Substitutions in a nanobody directed at the PH domain of insulin receptor substrate 1

The target is the PH domain of insulin receptor substrate 1 from Drosophila ananassae.

Target sequence: GMVLSGYHKKLKTMKKKFFVLYEETSINQARLEYYDTEKKFLQRAEPKRVIYLKDCFNINRRLDTKHRFVIVLSSREGGFGIVLESENDLRKWLDKLLLLQR

Starting nanobody, numbered sequentially along the chain: QVQLVESGGGMVQPGGSLRLSCAASGFTLSDFYDSWVRRAPGKGPEWVSTISPTGGLASYADSVKGRFTISRDNAKNTLYLQMNSLKPEDTALYYCARETDDPDDGWRRHWGQGTQVTVSS

Computed backbone of the complex, before any changes:
């Protein structure tokens, strides 16, 4: 089920989206989803994007951008980055992402 | 057509050094983030390092910090990885990779074919 949610910005566009992190269950894989808004999430709209953690070979803090609090999720085919508001937010999300990636 | 070609691999003893190169064609290195990723025998890909388009910022995996240095020469369209204090666990096929824009709000990754690094006594 859901283990974290909150507003963060997409690295490429800096647009704010509502992110939801799900842990693995017997019927669902661990994944990161985002929606335009929390309202859309609560209305059961389709997520704008779904990133399955099993498809990522690396999830890490990136220091090679102009933003200080960046997590990048990398797959063989590409990547996706999120910008968090603080060191504490980055630690919370990164620790959980790494835990669920296994 | 975009192409990435790695070179500079080989056999080296523990404690030794190697410098890997990646020649890019069809793109300029100044427009894209470039990375080194390695694959050890029997393992999946492991991210090693990424460098910004200008070369001004770089990131490293904890396992290589202080030993490896990523750099780029945009005039030559070439990416480098200087590897010092090599250890047996650094043995792997080393790939360079380039991130290009993806319309779906991320980036796509292009891969070279890899160059083998073997560290053994």
């Amino acid at each position: 089920g859901m283990v974290l949610s909150g507003y963060h910005k997409k690295l490429k566009t800096m647009k704010k989206k509502f992110f939801v992190l799900y842990e693995e269950t017997s019927i669902n894989q661990a994944r990161l989803e985002y929606y335009d808004t929390e309202k859309k999430f609560l209305q059961r709209a389709e997520p704008k994007r779904v990133i399955y953690l099993k498809d990522c070979f690396n999830i890490n803090r990136r220091l090679d951008t102009k933003h200080r609090f960046v997590i990048v999720l990398s797959s063989r085919e590409g990547g996706f980055g999120i910008v968090l508001e603080s060191e504490n937010d980055l630690r919370k999300w990164l620790d959980k992402l790494l835990l669920l990636q296994r | 057509q975009v192409q990435l070609v790695e070179s500079g691999g080989g056999m080296v003893q523990p404690g030794g050094s190697l410098r890997l190169s990646c020649a890019a064609s069809g793109f300029t290195l100044s427009d894209f983030y470039d990375s080194w990723v390695r694959r050890a025998p029997g393992k999946g890909p492991e991210w090693v390092s990424t460098i910004s388009p200008t070369g001004g910022l770089a990131s490293y995996a904890d396992s290589v910090k202080g030993r490896f240095t990523i750099s780029r020469d945009n005039a030559k369209n070439t990416l480098y990885l200087q590897m010092n204090s090599l250890k047996p666990e650094d043995t792997a096929l080393y790939y360079c990779a380039r991130e290009t824009d993806d319309p779906d709000d991320g980036w796509r990754r292009h891969w070279g074919q890899g160059t083998q690094v073997t560290v053994s006594s």

All structures and effects on binding described here are computed predictions, not laboratory measurements.

Mutant 1. R108S replaces a CDR3 arginine of the nanobody that only grazes target E77 and G78. Predicted binding is weaker, so the starting sequence remains the working design. The mutant has no reliably modelled pose, and the arginine's faint contacts do little to explain the loss, although attraction to the acidic E77 may contribute.

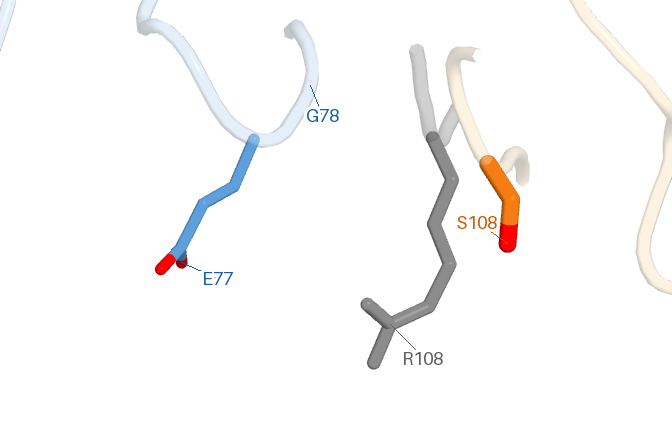
R108S overlaid on the earlier pose near target E77 and G78, with the old side chain gray, the new one orange and target residues blue. Dashes in these pictures mark polar contacts in a single prediction; some don't hold up in repeat predictions, and the text doesn't count them.

Mutant 2. D105Y and G106W put two aromatic residues into CDR3, where D105 forms a salt bridge with target K10 and G106 brushes target K12, R49 and G79. The pair is computed to be unfavorable and is dropped. No dependable binding mode emerges. Two large rings may crowd this part of the loop, but their separate effects are unknown.

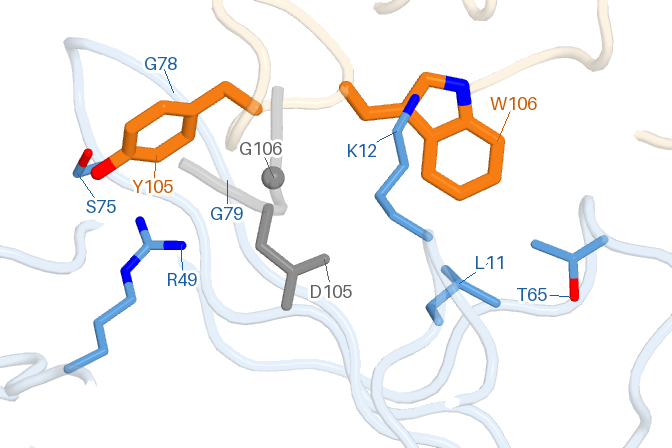
D105Y and G106W overlaid on the earlier pose, with target residues including L11, K12, R49 and G79.

Mutant 3. L57F and S59K alter CDR2. L57 rests against target D64 and T65, while S59 hydrogen-bonds to target D64 and to the backbone of L63 and D64. Predicted binding is weaker than for the working design, and the new contacts are uncertain. Lysine might seem suited to a nearby aspartate, but it is probably too long to reproduce serine's hydrogen bonds. The phenylalanine could also be responsible.

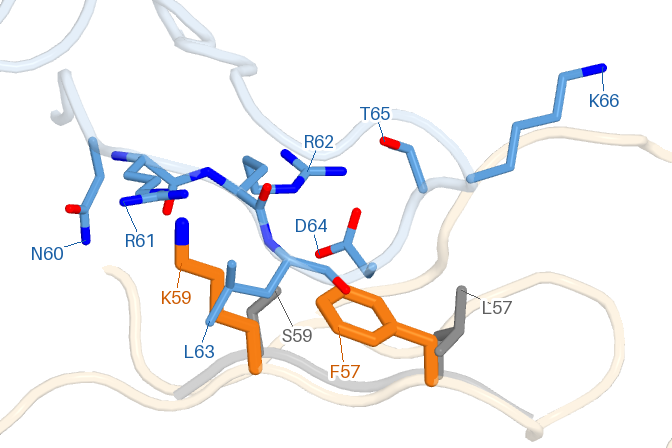
L57F and S59K overlaid on the earlier pose beside the target stretch from N60 to K66.

Mutant 4. E99Y replaces the CDR3 glutamate that forms a salt bridge with target R62. The substitution is computed to be unfavorable, and E99 stays. The mutant cannot be placed with confidence, but a neutral ring cannot balance the arginine's charge, which is a likely reason for the loss.

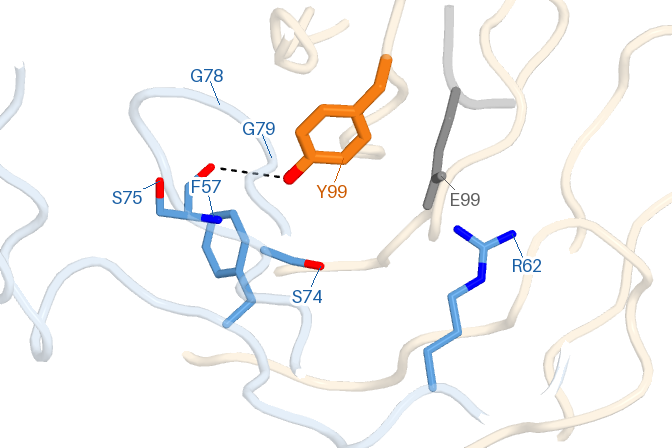
E99Y with target residues including F57, R62 and S74.

Mutant 5. G106D and W107H change adjacent CDR3 positions. G106 makes only glancing contacts, whereas W107 lies against target L11, V72, G78, G79 and F80 and shares a backbone hydrogen bond with G79. Predicted binding is much weaker, and both substitutions are discarded. No reliable pose is found. Histidine may be too polar for this largely nonpolar patch, and aspartate may restrict a loop that relies on glycine's flexibility.

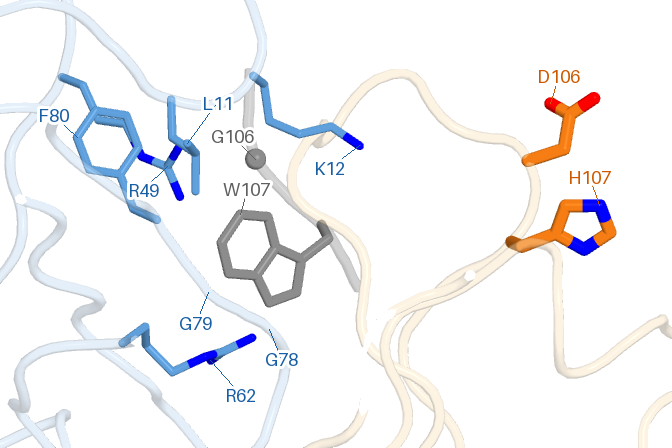
G106D and W107H overlaid on the earlier pose, with target residues including L11, K12, G79 and F80.

Mutant 6. T50V exchanges a hydroxyl for a methyl group on a CDR2 residue that sits against target R62 and D64. The change is computed to be unfavorable, so threonine is retained. The mutant's contacts are unresolved. Because the two side chains are nearly the same shape, the result suggests that polarity matters beside these charged target residues.

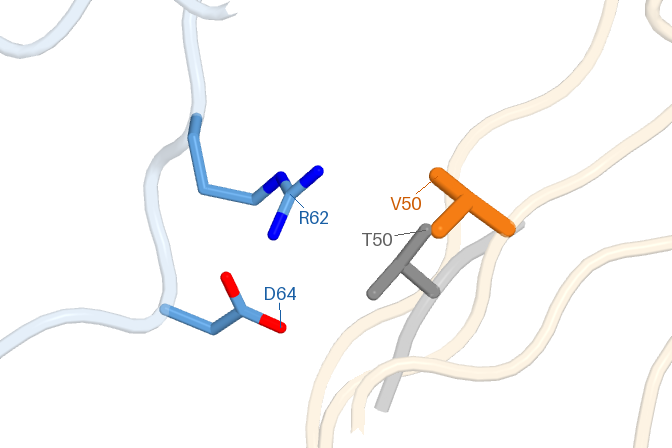
T50V beside target R62 and D64.

Mutant 7. D105G removes the CDR3 side chain that lies against target K10 and forms a salt bridge with it. Predicted binding is stronger, and this mutant becomes the working design. G105 only skims target K10, K12, T13 and F80. However, the backbone hydrogen bond of binder D104 moves from target R49 to K10, and binder W107 gains contact with target G81. Glycine probably lets the loop settle in a way that outweighs the lost salt bridge.

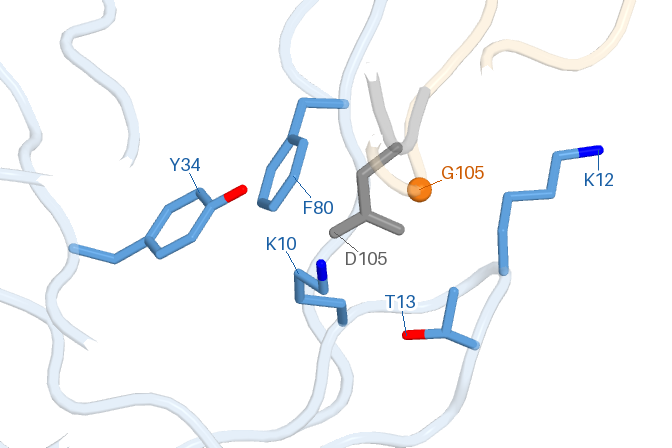
D105G with target K10, K12, T13, Y34 and F80.

Mutant 8. W107F shrinks the CDR3 aromatic residue, which now covers target L11, K12, V72 and G78 through G81. The substitution is computed to be favorable and joins D105G in the working design. F107 still touches target K12, V72, G78 and G79 and keeps the backbone bond to G79. Binder R109 gains a hydrogen bond to target S74, while binder Y33 loses one to the backbone of target D64. The smaller nonpolar ring may let CDR3 sit more comfortably along the target strand.

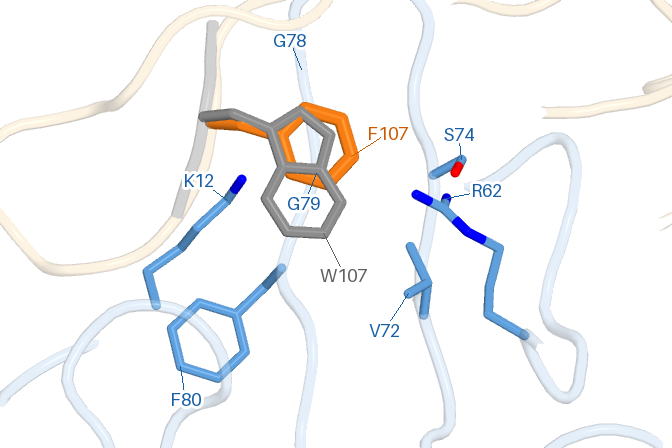
W107F with target residues including K12, V72, S74, G78 and G79.

Mutant 9. S30G changes a CDR1 serine that has no persistent contact with the target. Predicted binding is essentially unchanged, and the working design keeps S30. Glycine makes no lasting contact either, consistent with a position that contributes little to the interface.

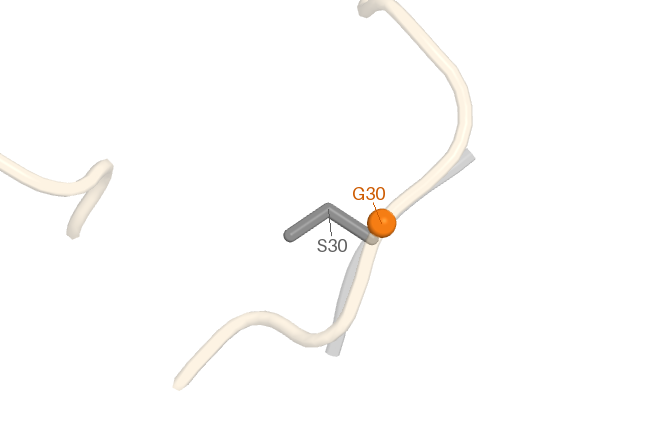
S30G, with no target residue near enough to be drawn.

Mutant 10. P53I replaces a CDR2 proline that likewise makes no lasting contact with the target. It is computed to be strongly unfavorable and is rejected. I53 also stays off the target, but binder T50 loses contact with target R62 and D64, and binder Y33 with target T65, while binder F107 gains target S74. The effect appears indirect: proline may hold CDR2 in a shape that positions its neighbors.

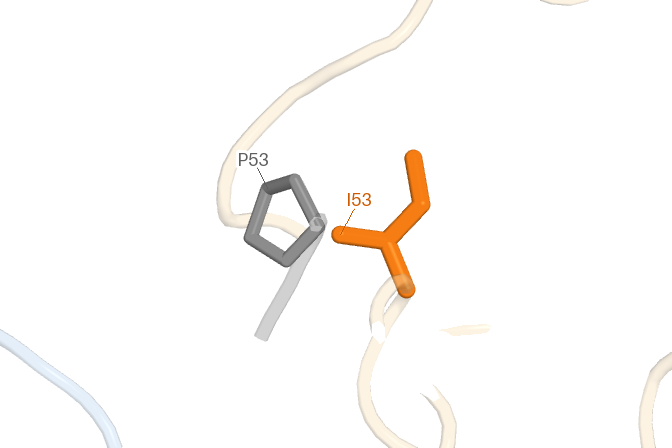
P53I, with no target residue close enough to appear.

Mutant 11. Y33R and F107Q replace two aromatic residues with polar ones. Y33, in CDR1, leans on target D64 and T65, and F107 covers target K12, V72, G78 and G79. The mutant has much weaker predicted binding than the working design and no well-defined pose. Loss of ring packing at either site could account for this, and the nearby acidic D64 does not appear to offer the arginine enough to compensate.

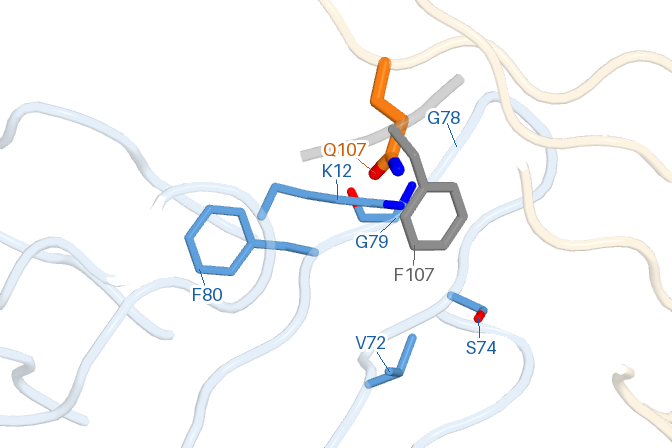
F107Q overlaid on the earlier pose, with target K12, V72, S74 and G78 through F80.

Mutant 12. G106V and R109E both fall in CDR3. G106 lightly touches target K12, R49, G79 and F80. R109 lies against target F57 and G78 and hydrogen-bonds to target S74 and the backbone of S75, E77 and G78. Together the substitutions are computed to be highly unfavorable, and neither is kept. The new contacts cannot be assigned. Glutamate may be repelled by target E77, or the branched valine may distort the loop.

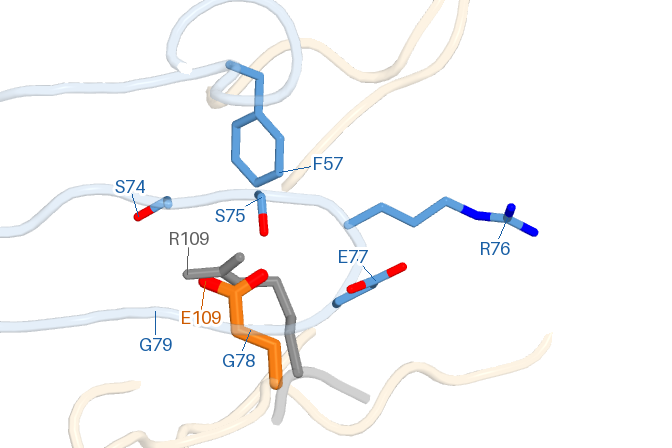
R109E with target F57 and S74 through G79.

Mutant 13. F107R, made alone, replaces the ring that rests on target K12, V72, G78 and G79. Predicted binding becomes much weaker, so F107 stays. No trustworthy pose results. A flexible, charged side chain is probably a poor cover for a valine and two glycines, particularly next to the positive charge of target K12.

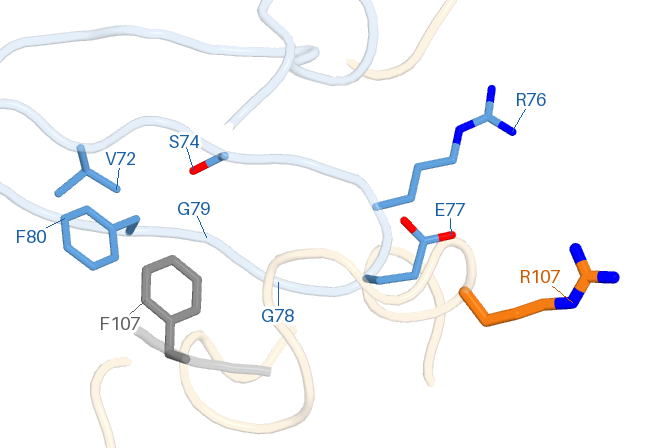
F107R overlaid on the earlier pose, with target residues including V72, S74, G78 and G79.

Mutant 14. Y33M puts a flexible, nonaromatic side chain in place of the CDR1 tyrosine touching target D64 and T65. This is computed to be very unfavorable and is not adopted. M33 reaches only D64. Binder S59, F107 and R109 lose packing against target D64, K12 and G78, respectively, and R109 comes close to the like-charged target R62. A rigid ring at position 33 may therefore help to orient the whole interface.

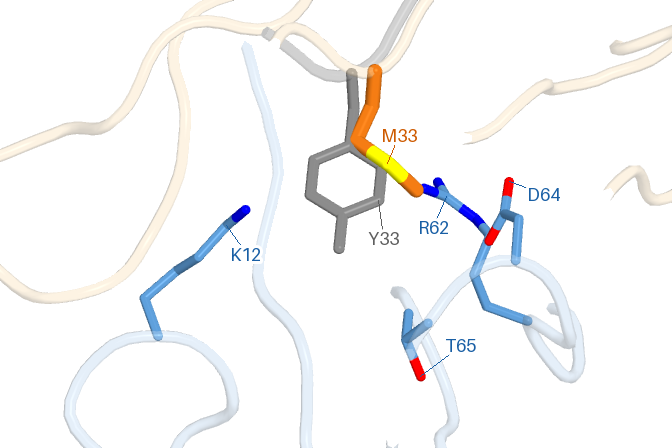
Y33M with target K12, R62, D64 and T65.

Mutant 15. T50W enlarges the CDR2 residue next to target R62 and D64, and F107L removes the ring lying on target K12, V72, G78 and G79. Relative to the working design, predicted binding is far weaker, and the binding mode is undetermined. Tryptophan may not fit the space that threonine occupies, and leucine, though hydrophobic, lacks a flat face. Either could cause the loss.

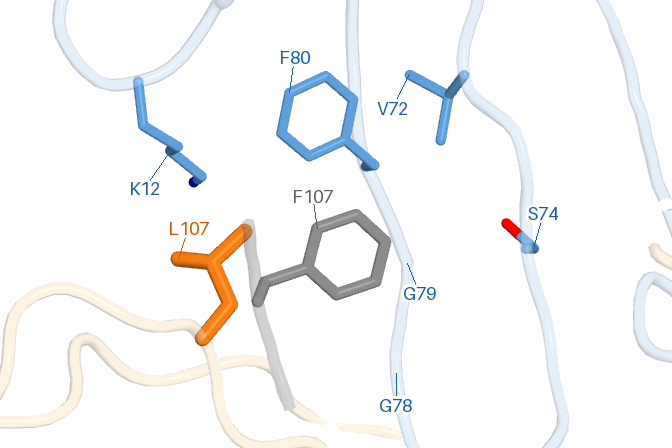
F107L overlaid on the earlier pose, with target K12, V72, S74 and G78 through F80.

Mutant 16. F107H exchanges the phenyl ring on target K12, V72, G78 and G79 for an imidazole. The exchange is computed to be strongly unfavorable, leaving the working design as it is. Although the mutant has no reliable pose, the result suggests that a flat ring is not enough and that this patch also calls for a hydrophobic one.

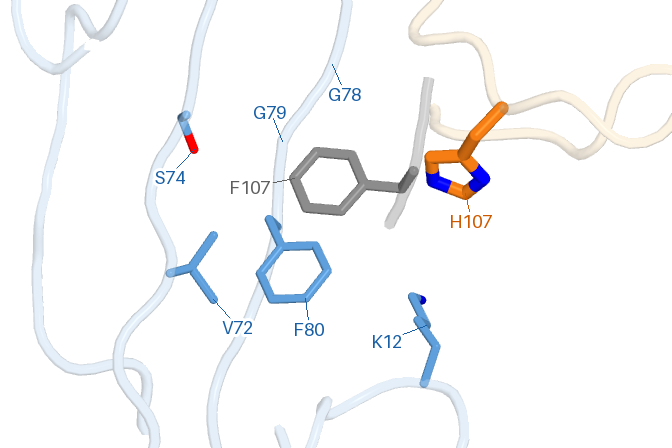
F107H overlaid on the earlier pose, with target residues including K12, V72, G78 and G79.

Mutant 17. Y33F removes only the hydroxyl from the tyrosine beside target D64 and T65. The substitution is computed to be about neutral, and Y33 is retained. F33 rests on target R62 instead. Binder S52 gains packing and a hydrogen bond with target D64, binder L57 shifts from target T65 to L63, and binder T50 loses target R62 and D64. Taken with Y33M, this suggests that the ring matters more than its hydroxyl.

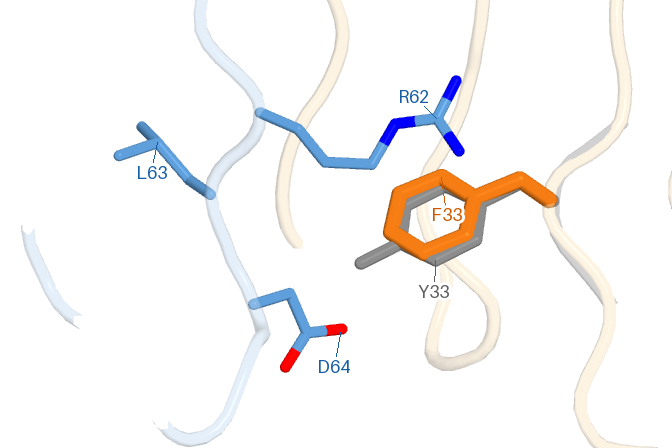
Y33F, with the earlier binder overlaid on the new pose, beside target R62, L63 and D64.

Mutant 18. F32Y adds a hydroxyl to a CDR1 residue with no persistent target contact. R109L replaces the CDR3 arginine that lies on target F57 and G78 and hydrogen-bonds to target S74 and the backbone of S75, E77 and G78. Predicted binding is much stronger, and both substitutions enter the working design. Y32 stays off the target. L109 keeps the packing on F57 and G78 and the backbone bond to E77, but gives up the other hydrogen bonds. Binder Y33 moves from target D64 and T65 to R62 and hydrogen-bonds to the backbone of target L63. Binder W47 gains contact with target F57, and binder T50 loses target R62. Leucine plausibly covers F57 without bringing a positive charge near target R62 and R76, but its effect cannot be separated from that of F32Y.

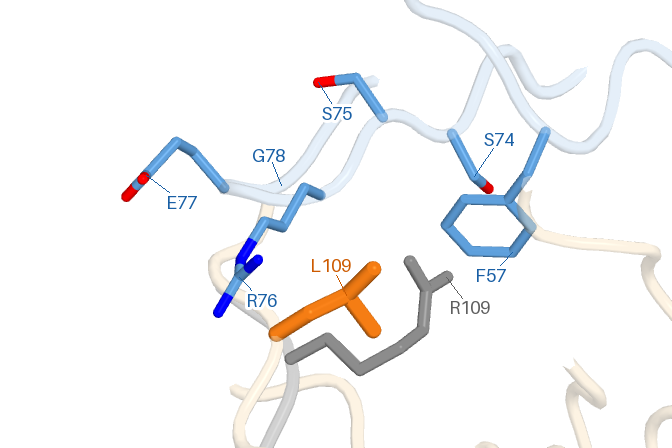
R109L with target F57 and S74 through G78.

The best design is mutant 18, which carries F32Y, D105G, W107F and R109L. Its predicted binding is much stronger than that of the starting nanobody, and its interface is modelled with confidence.

Final sequence: QVQLVESGGGMVQPGGSLRLSCAASGFTLSDYYDSWVRRAPGKGPEWVSTISPTGGLASYADSVKGRFTISRDNAKNTLYLQMNSLKPEDTALYYCARETDDPDGGFRLHWGQGTQVTVSS

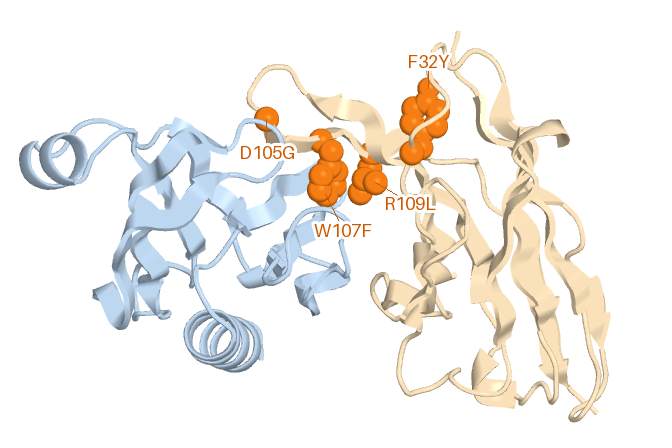
The whole final complex, with the target pale blue, the binder pale orange and the side chains that differ from the start as orange spheres.

The predictions favor a binder that covers two neighboring, largely nonpolar patches on this target. The first, formed by target V72, S74 and G78 through F80, takes a hydrophobic aromatic ring at binder position 107, where phenylalanine is preferred to tryptophan and far preferred to histidine or arginine. The second centers on target F57, which is surrounded by the binder's framework residues V37, P45, W47 and W111 and by position 109, where leucine is favored, at least alongside Y32. Hydrogen bonds from binder residues 107, 109 and 111 to the backbone of target G79, E77 and R76 tie these patches together.

Around this core, the predictions favor an aromatic ring at binder position 33 and an acidic residue at 99, both facing target R62. Binder D101 pairs with target K12, although its contribution is untested. Loop shape appears to matter too: glycine at 105 is preferred to a salt-bridging aspartate, and proline at 53 to isoleucine even though neither contacts the target.

Changes to avoid are polar or charged side chains at binder position 107, loss of the ring at 33, and the single substitutions T50V, P53I, E99Y and R108S. Replacing G106, or L57 and S59, is also computed to be unfavorable, though that evidence comes only from double mutants.